# Designing a nanobody against an NTF2 family protein

The target is a nuclear transport factor 2 (NTF2) family protein from Actinomycetes, shown here as a sequence that may be just one of its domains.

Target sequence: MGVSEVHTLGRRFAHALADKDVPQLKQLLATDVDFRGLTPMKFWEAQDQDATIEIMLGTWFAPHENIDAILELNENDAVEDTAHVSYRFAITTPDGPHTAEQQAYYRTAGEQISYLRILCSGFRPVVD

Starting nanobody (VHH): EVQLVESGGGLVQAGGSLRLSCVASGITIGGKALAWYRQPPGNERDWVATIARNAIFYADSVKGRFTVSRDNAKNTLYLQMNSLEPEDTATYYCWDLLRQIWGQGTLVTVSS

Folding the sequences together gives this model.
Amino acid sequence: MGVSEVHTLGRRFAHALADKDVPQLKQLLATDVDFRGLTPMKFWEAQDQDATIEIMLGTWFAPHENIDAILELNENDAVEDTAHVSYRFAITTPDGPHTAEQQAYYRTAGEQISYLRILCSGFRPVVD
Amino acid sequence: EVQLVESGGGLVQAGGSLRLSCVASGITIGGKALAWYRQPPGNERDWVATIARNAIFYADSVKGRFTVSRDNAKNTLYLQMNSLEPEDTATYYCWDLLRQIWGQGTLVTVSS
Repeated sequence: MGVSEVHTLGRRFAHALADKDVPQLKQLLATDVDFRGLTPMKFWEAQDQDATIEIMLGTWFAPHENIDAILELNENDAVEDTAHVSYRFAITTPDGPHTAEQQAYYRTAGEQISYLRILCSGFRPVVD
Repeated sequence: EVQLVESGGGLVQAGGSLRLSCVASGITIGGKALAWYRQPPGNERDWVATIARNAIFYADSVKGRFTVSRDNAKNTLYLQMNSLEPEDTATYYCWDLLRQIWGQGTLVTVSS
């Protein structure tokens, strides 16, 4: 029997977000997750997993915007109880290709993310 | 059990209007992300509009002609379609983000 690769909650979250995998996001986020996000010029907050998913996939990476690939995925060492994951997405929008990068800090309760803070670069057009 | 049921489709002449309804059961739709899609005959399903907690989005092809709204008391999502064109002929579906479910669709035929 081989050793299965173990992914952190941060890496699993990044992949679930990129795939817009709502069932997986519901497994990864605590039902009462304390969420805050900062996008250019706007602050976002939610106190449960449903509202958090609605922000991330209903507004940030909305149905008309497709995440085509994870261009980068990084994790720094945790600072005490606070872990980190960062990722950069290739995104197709109606206005053409874009990239977006997010820096996420999170805390864990059990096997779930209970505290989540995301800073987003915004969608940046890919130009030649 | 979550269900979405569209209605209001039909035959209309170009330049006309229709109002589609999507009645939800098993969830409350207030503050939730829902979308309208349409599938023209022989083509793939295309995104039309999204209503989310803090934003409303429209495809360029319908912007200014279609309006999405919801009535929380009736748990119903609406699509008001004005200045209809033959290219709007399609089966229209509502879709719920959080449950990843589709309605059965309602056919809109726009004659020239």

The site on the target centres on a helical stretch containing Asp50, Ile53, Glu54, Leu57, Gly58 and Thr59. It also takes in the helix residues Val22 and Lys26, the loop residues Pro63 and His64, and Trp44 on a strand. Numbering runs sequentially along each chain and follows no antibody scheme.

All structures and binding effects described here are computed, and only experiments could confirm them. Each variant makes one swap in the nanobody and is compared with the parent sequence, meaning the best design up to that point.

## 1. Phe57 to Asn

What happens when Phe57, in the nanobody's CDR2, is swapped for Asn?

Predicted binding is weaker. The Phe ring lies against the target's Ala62 and His64, while Asn reaches only His64. A small polar amide probably covers this loop less well than a broad ring.

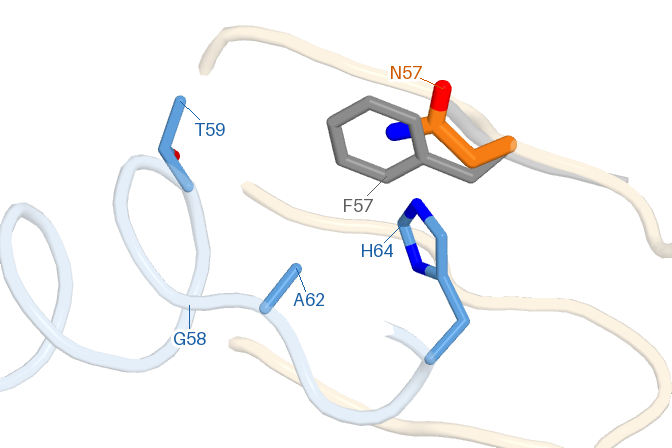
Phe57 to Asn near target Gly58, Thr59, Ala62 and His64, with the old side chain in gray, the new one in orange and the target's residues in blue. Each close-up shows one of several predicted models, with close polar atoms joined by dashes; the discussion ignores those that don't recur across predictions.

## 2. Leu97 to Ile

Does it matter if Leu97 in CDR3 becomes its isomer, Ile?

The swap is expected to reduce affinity sharply. Leu rests on the target's Glu54 and Leu57. Ile keeps Leu57 but trades Glu54 for Pro63, and the nanobody's neighbouring Leu98 loses its backbone hydrogen bond to target Lys26. Ile branches closer to the main chain, which may shift how CDR3 sits.

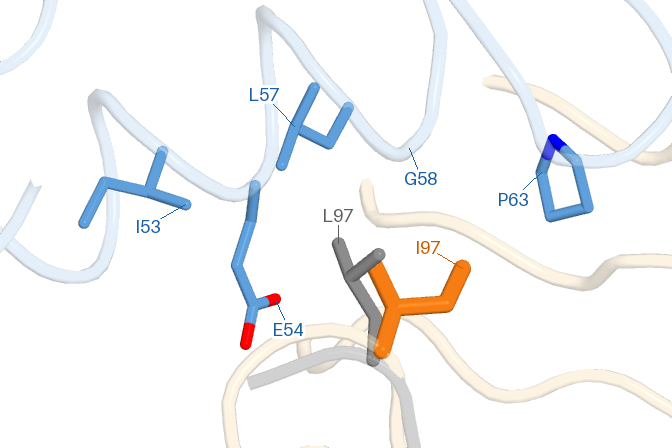
Leu97 to Ile, shown with target Ile53, Glu54, Leu57, Gly58 and Pro63.

## 3. Phe57 to Tyr

How does the nanobody respond to Phe57 to Tyr, which adds a hydroxyl to the ring?

This variant is predicted to bind worse. Tyr meets the same target residues, Ala62 and His64, so the contacts do not explain the drop. The hydroxyl may lose some contact with water without finding a partner in return.

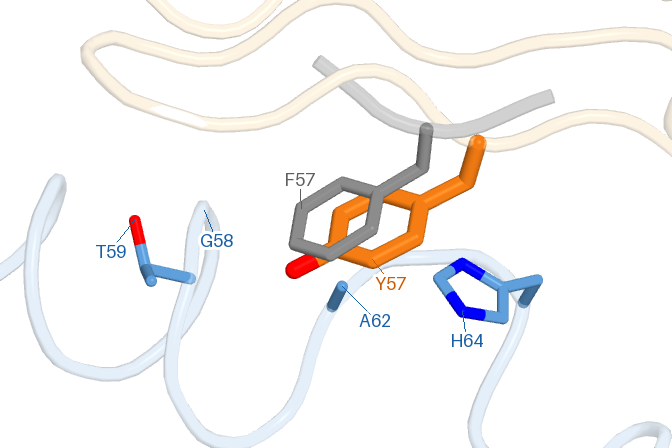
Phe57 to Tyr beside target Ala62 and His64.

## 4. Phe57 to Arg

What does a positive charge do here, with Phe57 changed to Arg?

The variant is expected to be a much weaker binder. Arg lies along target His64, hydrogen-bonds to it and to the backbone of Thr59, and forms a salt bridge with Glu65. However, the contact with target Ala62 disappears, and the nanobody's Gln100 leaves target Val22. The new polar bonds may not repay the cost of shedding water and immobilising a flexible side chain.

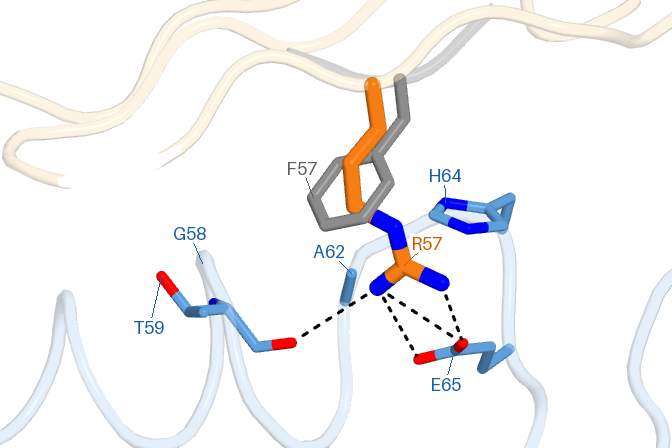
Phe57 to Arg among target Thr59, Ala62, His64 and Glu65.

## 5. Phe57 to Leu

How does Phe57 to Leu fare, exchanging an aromatic side chain for an aliphatic one?

It scores far below the parent sequence. The complex cannot be modelled reliably, so nothing can be said about Leu's contacts. Hydrophobicity alone seems insufficient, and the flat, unsubstituted ring of Phe may be what suits the target's His64 loop.

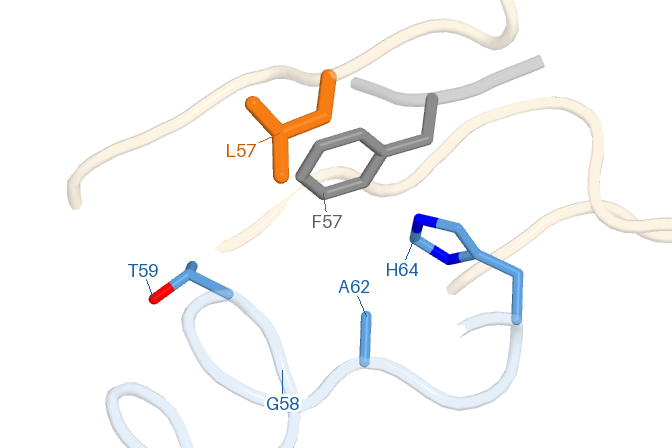
Phe57 to Leu, with target Gly58, Thr59, Ala62 and His64.

## 6. Leu97 to Met

What follows from changing Leu97 to the longer, unbranched Met?

Predicted binding weakens. Met retains the target's Glu54 and Leu57 and adds Ile53. Yet the backbone bond from nanobody Leu98 to target Lys26 is lost again, as is Gln100's contact with target Val22. The extra reach seems to unsettle the rest of CDR3.

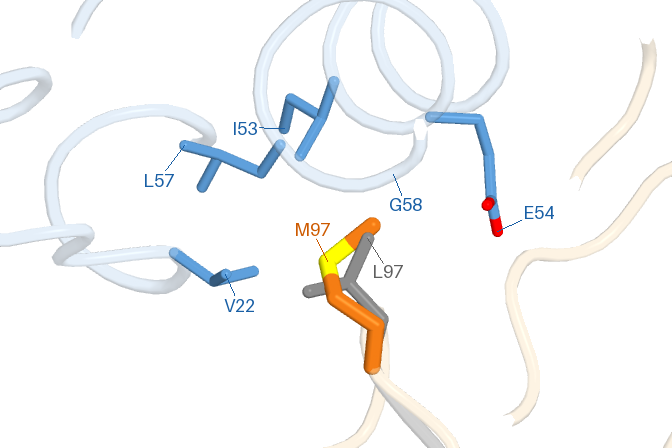
Leu97 to Met near target Val22, Ile53, Glu54 and Leu57.

## 7. Leu98 to Lys

One step along CDR3, what is the effect of Leu98 to Lys?

The variant is predicted to bind far worse, and no dependable binding arrangement emerges. In the parent sequence, Leu98 nestles against target Asp50 and Ile53 while its backbone bonds to Lys26. Lys could in principle pair with the target's Asp50, but it would give up a compact nonpolar surface and bring positive charge near Lys26, which may explain the result.

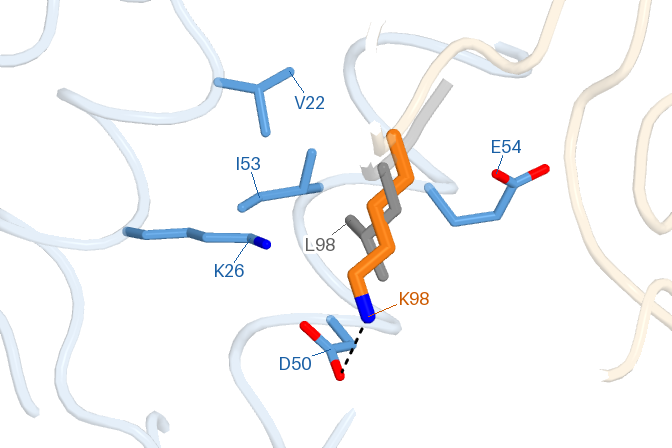
Leu98 to Lys, shown with target Lys26, Asp50, Ile53 and Glu54.

## 8. Arg53 to Gly

What if the CDR2 residue Arg53 loses its side chain and becomes Gly?

This swap is expected to reduce affinity. Arg only brushes the target's Ala51 and Ile55, and Gly makes no lasting contact. The nanobody's Leu97 also slips off target Glu54. The effect may be indirect, since Gly can loosen a loop and the swap removes a positive charge near an acidic helix.

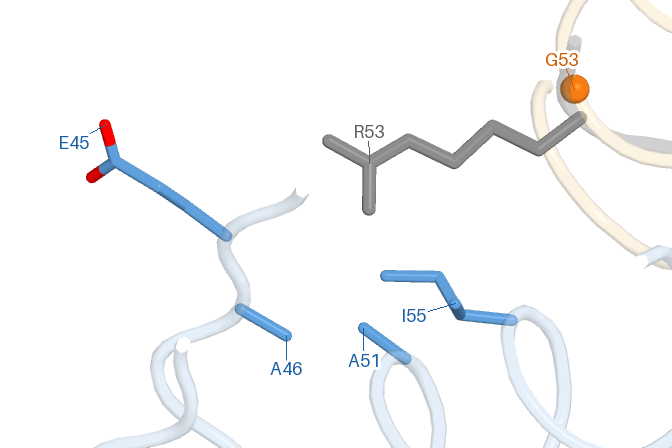
Arg53 to Gly, with target Glu45, Ala46, Ala51 and Ile55.

## 9. Gly31 to Asn

In CDR1, what comes of swapping Gly31 for Asn?

Predicted binding is essentially unchanged. Both residues merely graze target Glu54, so the added amide appears to have little to act on. The parent sequence keeps Gly.

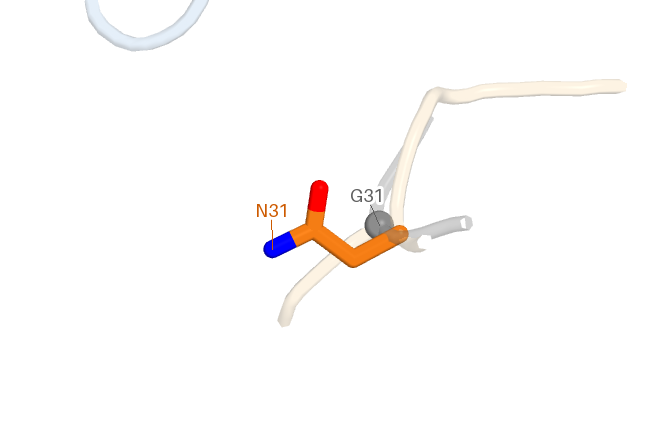
Gly31 to Asn, with no target residue close enough to be drawn.

## 10. Gln100 to Phe

How does the design take Gln100 to Phe in CDR3?

It is expected to be a far weaker binder. Gln leans on the target's Val22, whereas the Phe variant cannot be placed on the target with confidence. A ring might seem a natural partner for Val, but it may be too bulky or rigid here.

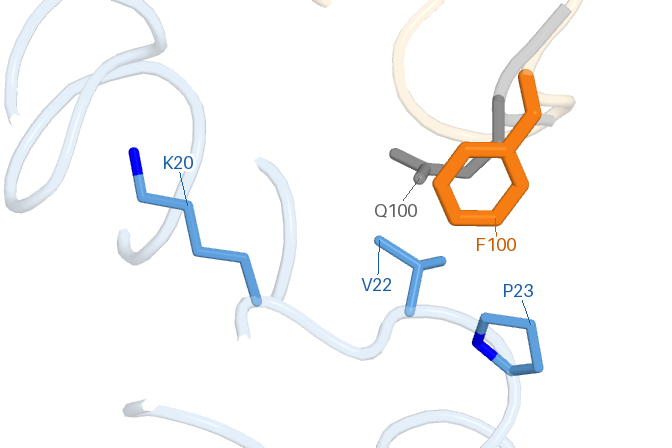
Gln100 to Phe near target Lys20, Val22 and Pro23.

## 11. Ala33 to Arg

What happens when Ala33 in CDR1 becomes Arg?

Predicted binding is much weaker, and the modelled complex is too uncertain to interpret. In the parent sequence, the backbone of Ala33 hydrogen-bonds to target Glu54, holding this position close to the helix. Although its charge complements Glu, Arg probably lacks room.

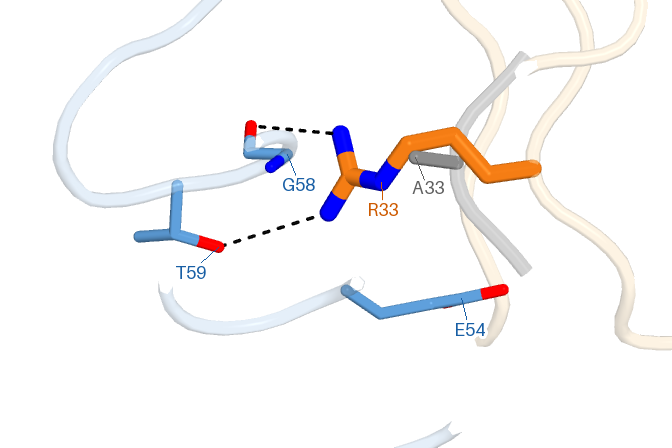
Ala33 to Arg beside target Glu54, Gly58 and Thr59.

## 12. Ala33 to Thr

And what happens when Ala33 becomes Thr?

This swap is expected to enhance affinity. Thr keeps the backbone bond to target Glu54, adds a side-chain hydrogen bond to it, and settles against target Gly58. A short side chain bearing a hydroxyl and a methyl seems well matched to a carboxylate beside the shallow surface that Gly leaves on a helix. Thr33 joins the parent sequence.

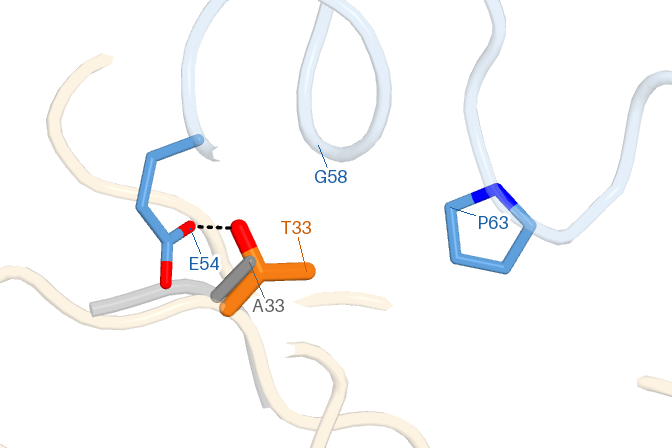
Ala33 to Thr, shown with target Glu54, Gly58 and Pro63.

## 13. Leu98 to Val

With Thr33 in place, what does shortening Leu98 to Val do?

The variant scores below the new parent sequence. Like Leu in this background, Val touches target Asp50, Ile53 and Glu54 and keeps the backbone bond to Lys26. The charges even look more favourable: nanobody Arg99 moves from target Lys26 into a salt bridge with Asp50, and nanobody Asp60 is no longer near target Asp95. But Leu97 loses its contact with target Glu54, suggesting that a snug CDR3 matters more than those charges.

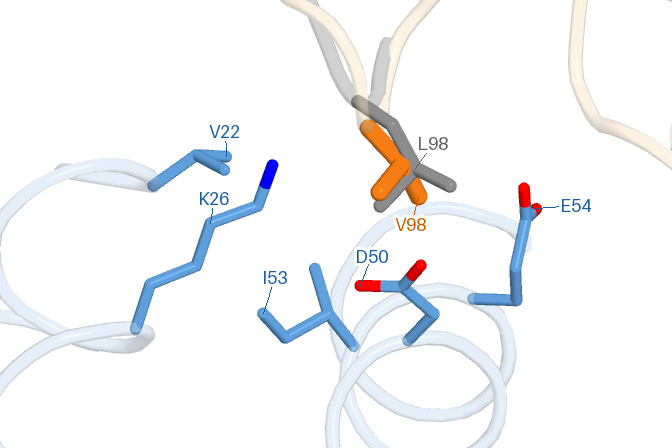
Leu98 to Val among target Lys26, Asp50, Ile53 and Glu54.

## 14. Ala52 to Thr

Back in CDR2, how does Ala52 to Thr compare?

It is predicted to bind about as well as the parent sequence. Ala skims the target's Gly58 and Thr59, and Thr skims only Gly58. Elsewhere, nanobody Thr33 reaches target Pro63 and nanobody Asp60 parts from target Asp95, with no evident benefit. The swap is not kept.

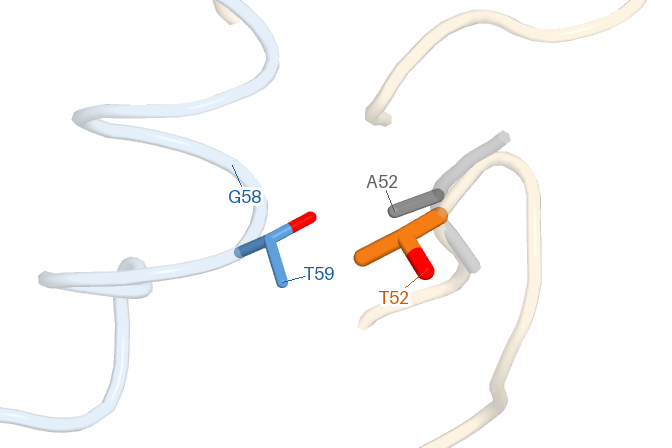
Ala52 to Thr next to target Gly58 and Thr59.

## 15. Ala52 to Asn

What about Ala52 to Asn?

Predicted binding is stronger. Where Ala made only glancing contact, Asn fits against target Gly58 and hydrogen-bonds to its backbone, which its amide can apparently reach when Thr's hydroxyl cannot. The nanobody's Thr50 also gains contact and a hydrogen bond with target His64. The changes at nanobody Thr33 and Asp60 seen in the previous variant recur, so they are unlikely to explain the gain. Asn52 is carried forward alongside Thr33.

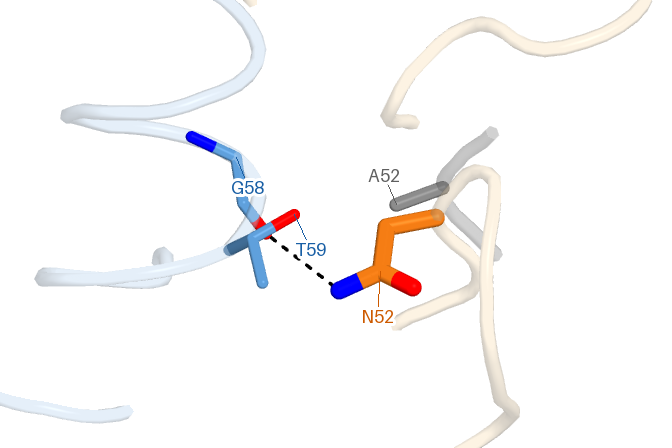
Ala52 to Asn next to target Gly58 and Thr59.

## 16. Thr50 to Ser

What is the effect of removing a methyl group in CDR2, with Thr50 to Ser?

The variant scores about level with the parent sequence, which keeps Thr. Ser stays against target Pro63 but loses both the contact and the hydrogen bond with His64. Nanobody Lys32 also draws away from target Glu54, and Asn52 sits less closely on target Gly58 while retaining its hydrogen bond. That bond therefore seems a likelier source of Asn52's benefit than the link between Thr50 and target His64.

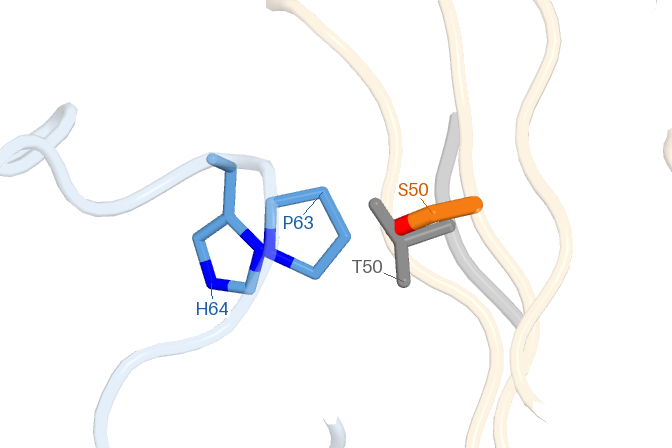
Thr50 to Ser beside target Pro63 and His64.

## 17. Leu97 to Phe

How does a ring fare in CDR3, with Leu97 changed to Phe?

The variant is predicted to bind much worse. Phe spreads beyond target Glu54 and Leu57 to Val22, Ile53, Gly58 and Pro63. Meanwhile, nanobody Thr50 leaves target Pro63, Asn52 loosens against target Gly58, and Leu98 loses its backbone bond to target Lys26. The ring may prop the interface open. Ile, Met and Phe all break that Lys26 bond, suggesting that Leu97 sets the position of its neighbour.

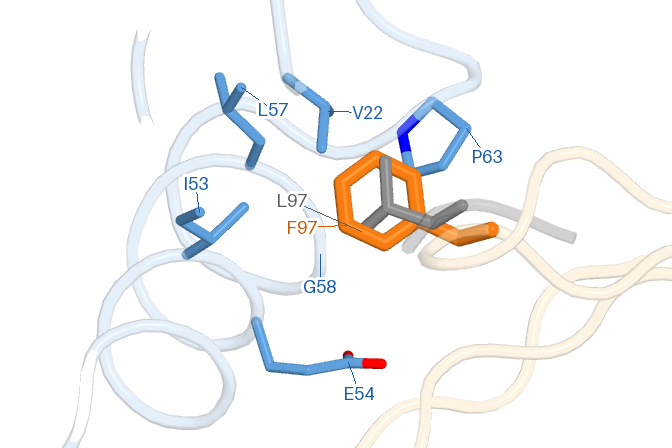
Leu97 to Phe among target Val22, Ile53, Glu54, Leu57, Gly58 and Pro63.

## What this target wants

The best design combines Ala33 to Thr with Ala52 to Asn. It scores far above the starting nanobody, and its interface is predicted with confidence.

Final sequence: EVQLVESGGGLVQAGGSLRLSCVASGITIGGKTLAWYRQPPGNERDWVATINRNAIFYADSVKGRFTVSRDNAKNTLYLQMNSLEPEDTATYYCWDLLRQIWGQGTLVTVSS

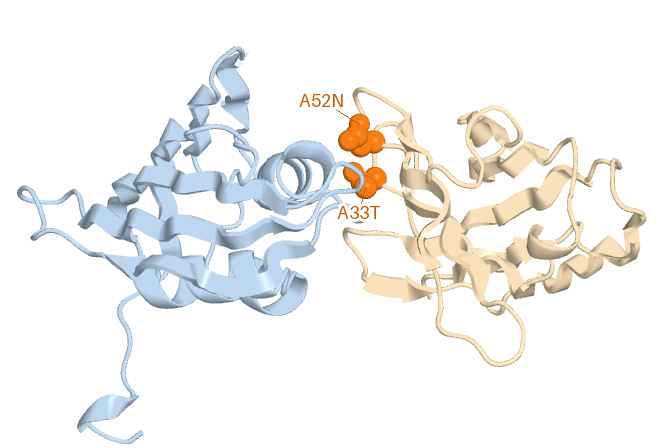
The whole final complex, with the target in pale blue, the nanobody in pale orange and the side chains changed from the start as orange spheres.

The predictions favor short polar side chains facing the target helix: Thr at nanobody position 33 to bond with target Glu54, and Asn at 52 to bond with the backbone of target Gly58. In CDR3 they favor Leu at both 97 and 98, covering the target from Asp50 to Leu57 while preserving the backbone bond to Lys26, and Gln over Phe at 100, beside target Val22.

At the target's Pro63 and His64 loop, the preferred residue at nanobody position 57 is Phe, supported by Trp47 and Trp95, which were not varied. Position 50 accepts Thr or Ser and position 31 accepts Gly or Asn, while Arg53 is better kept than reduced to Gly.

The predictions argue against long charged side chains at nanobody positions 33, 57 and 98, rings at 97 and 100, and even conservative replacements for Phe57, Leu97 or Leu98. Extra contacts appear to help only when the rest of the interface stays seated.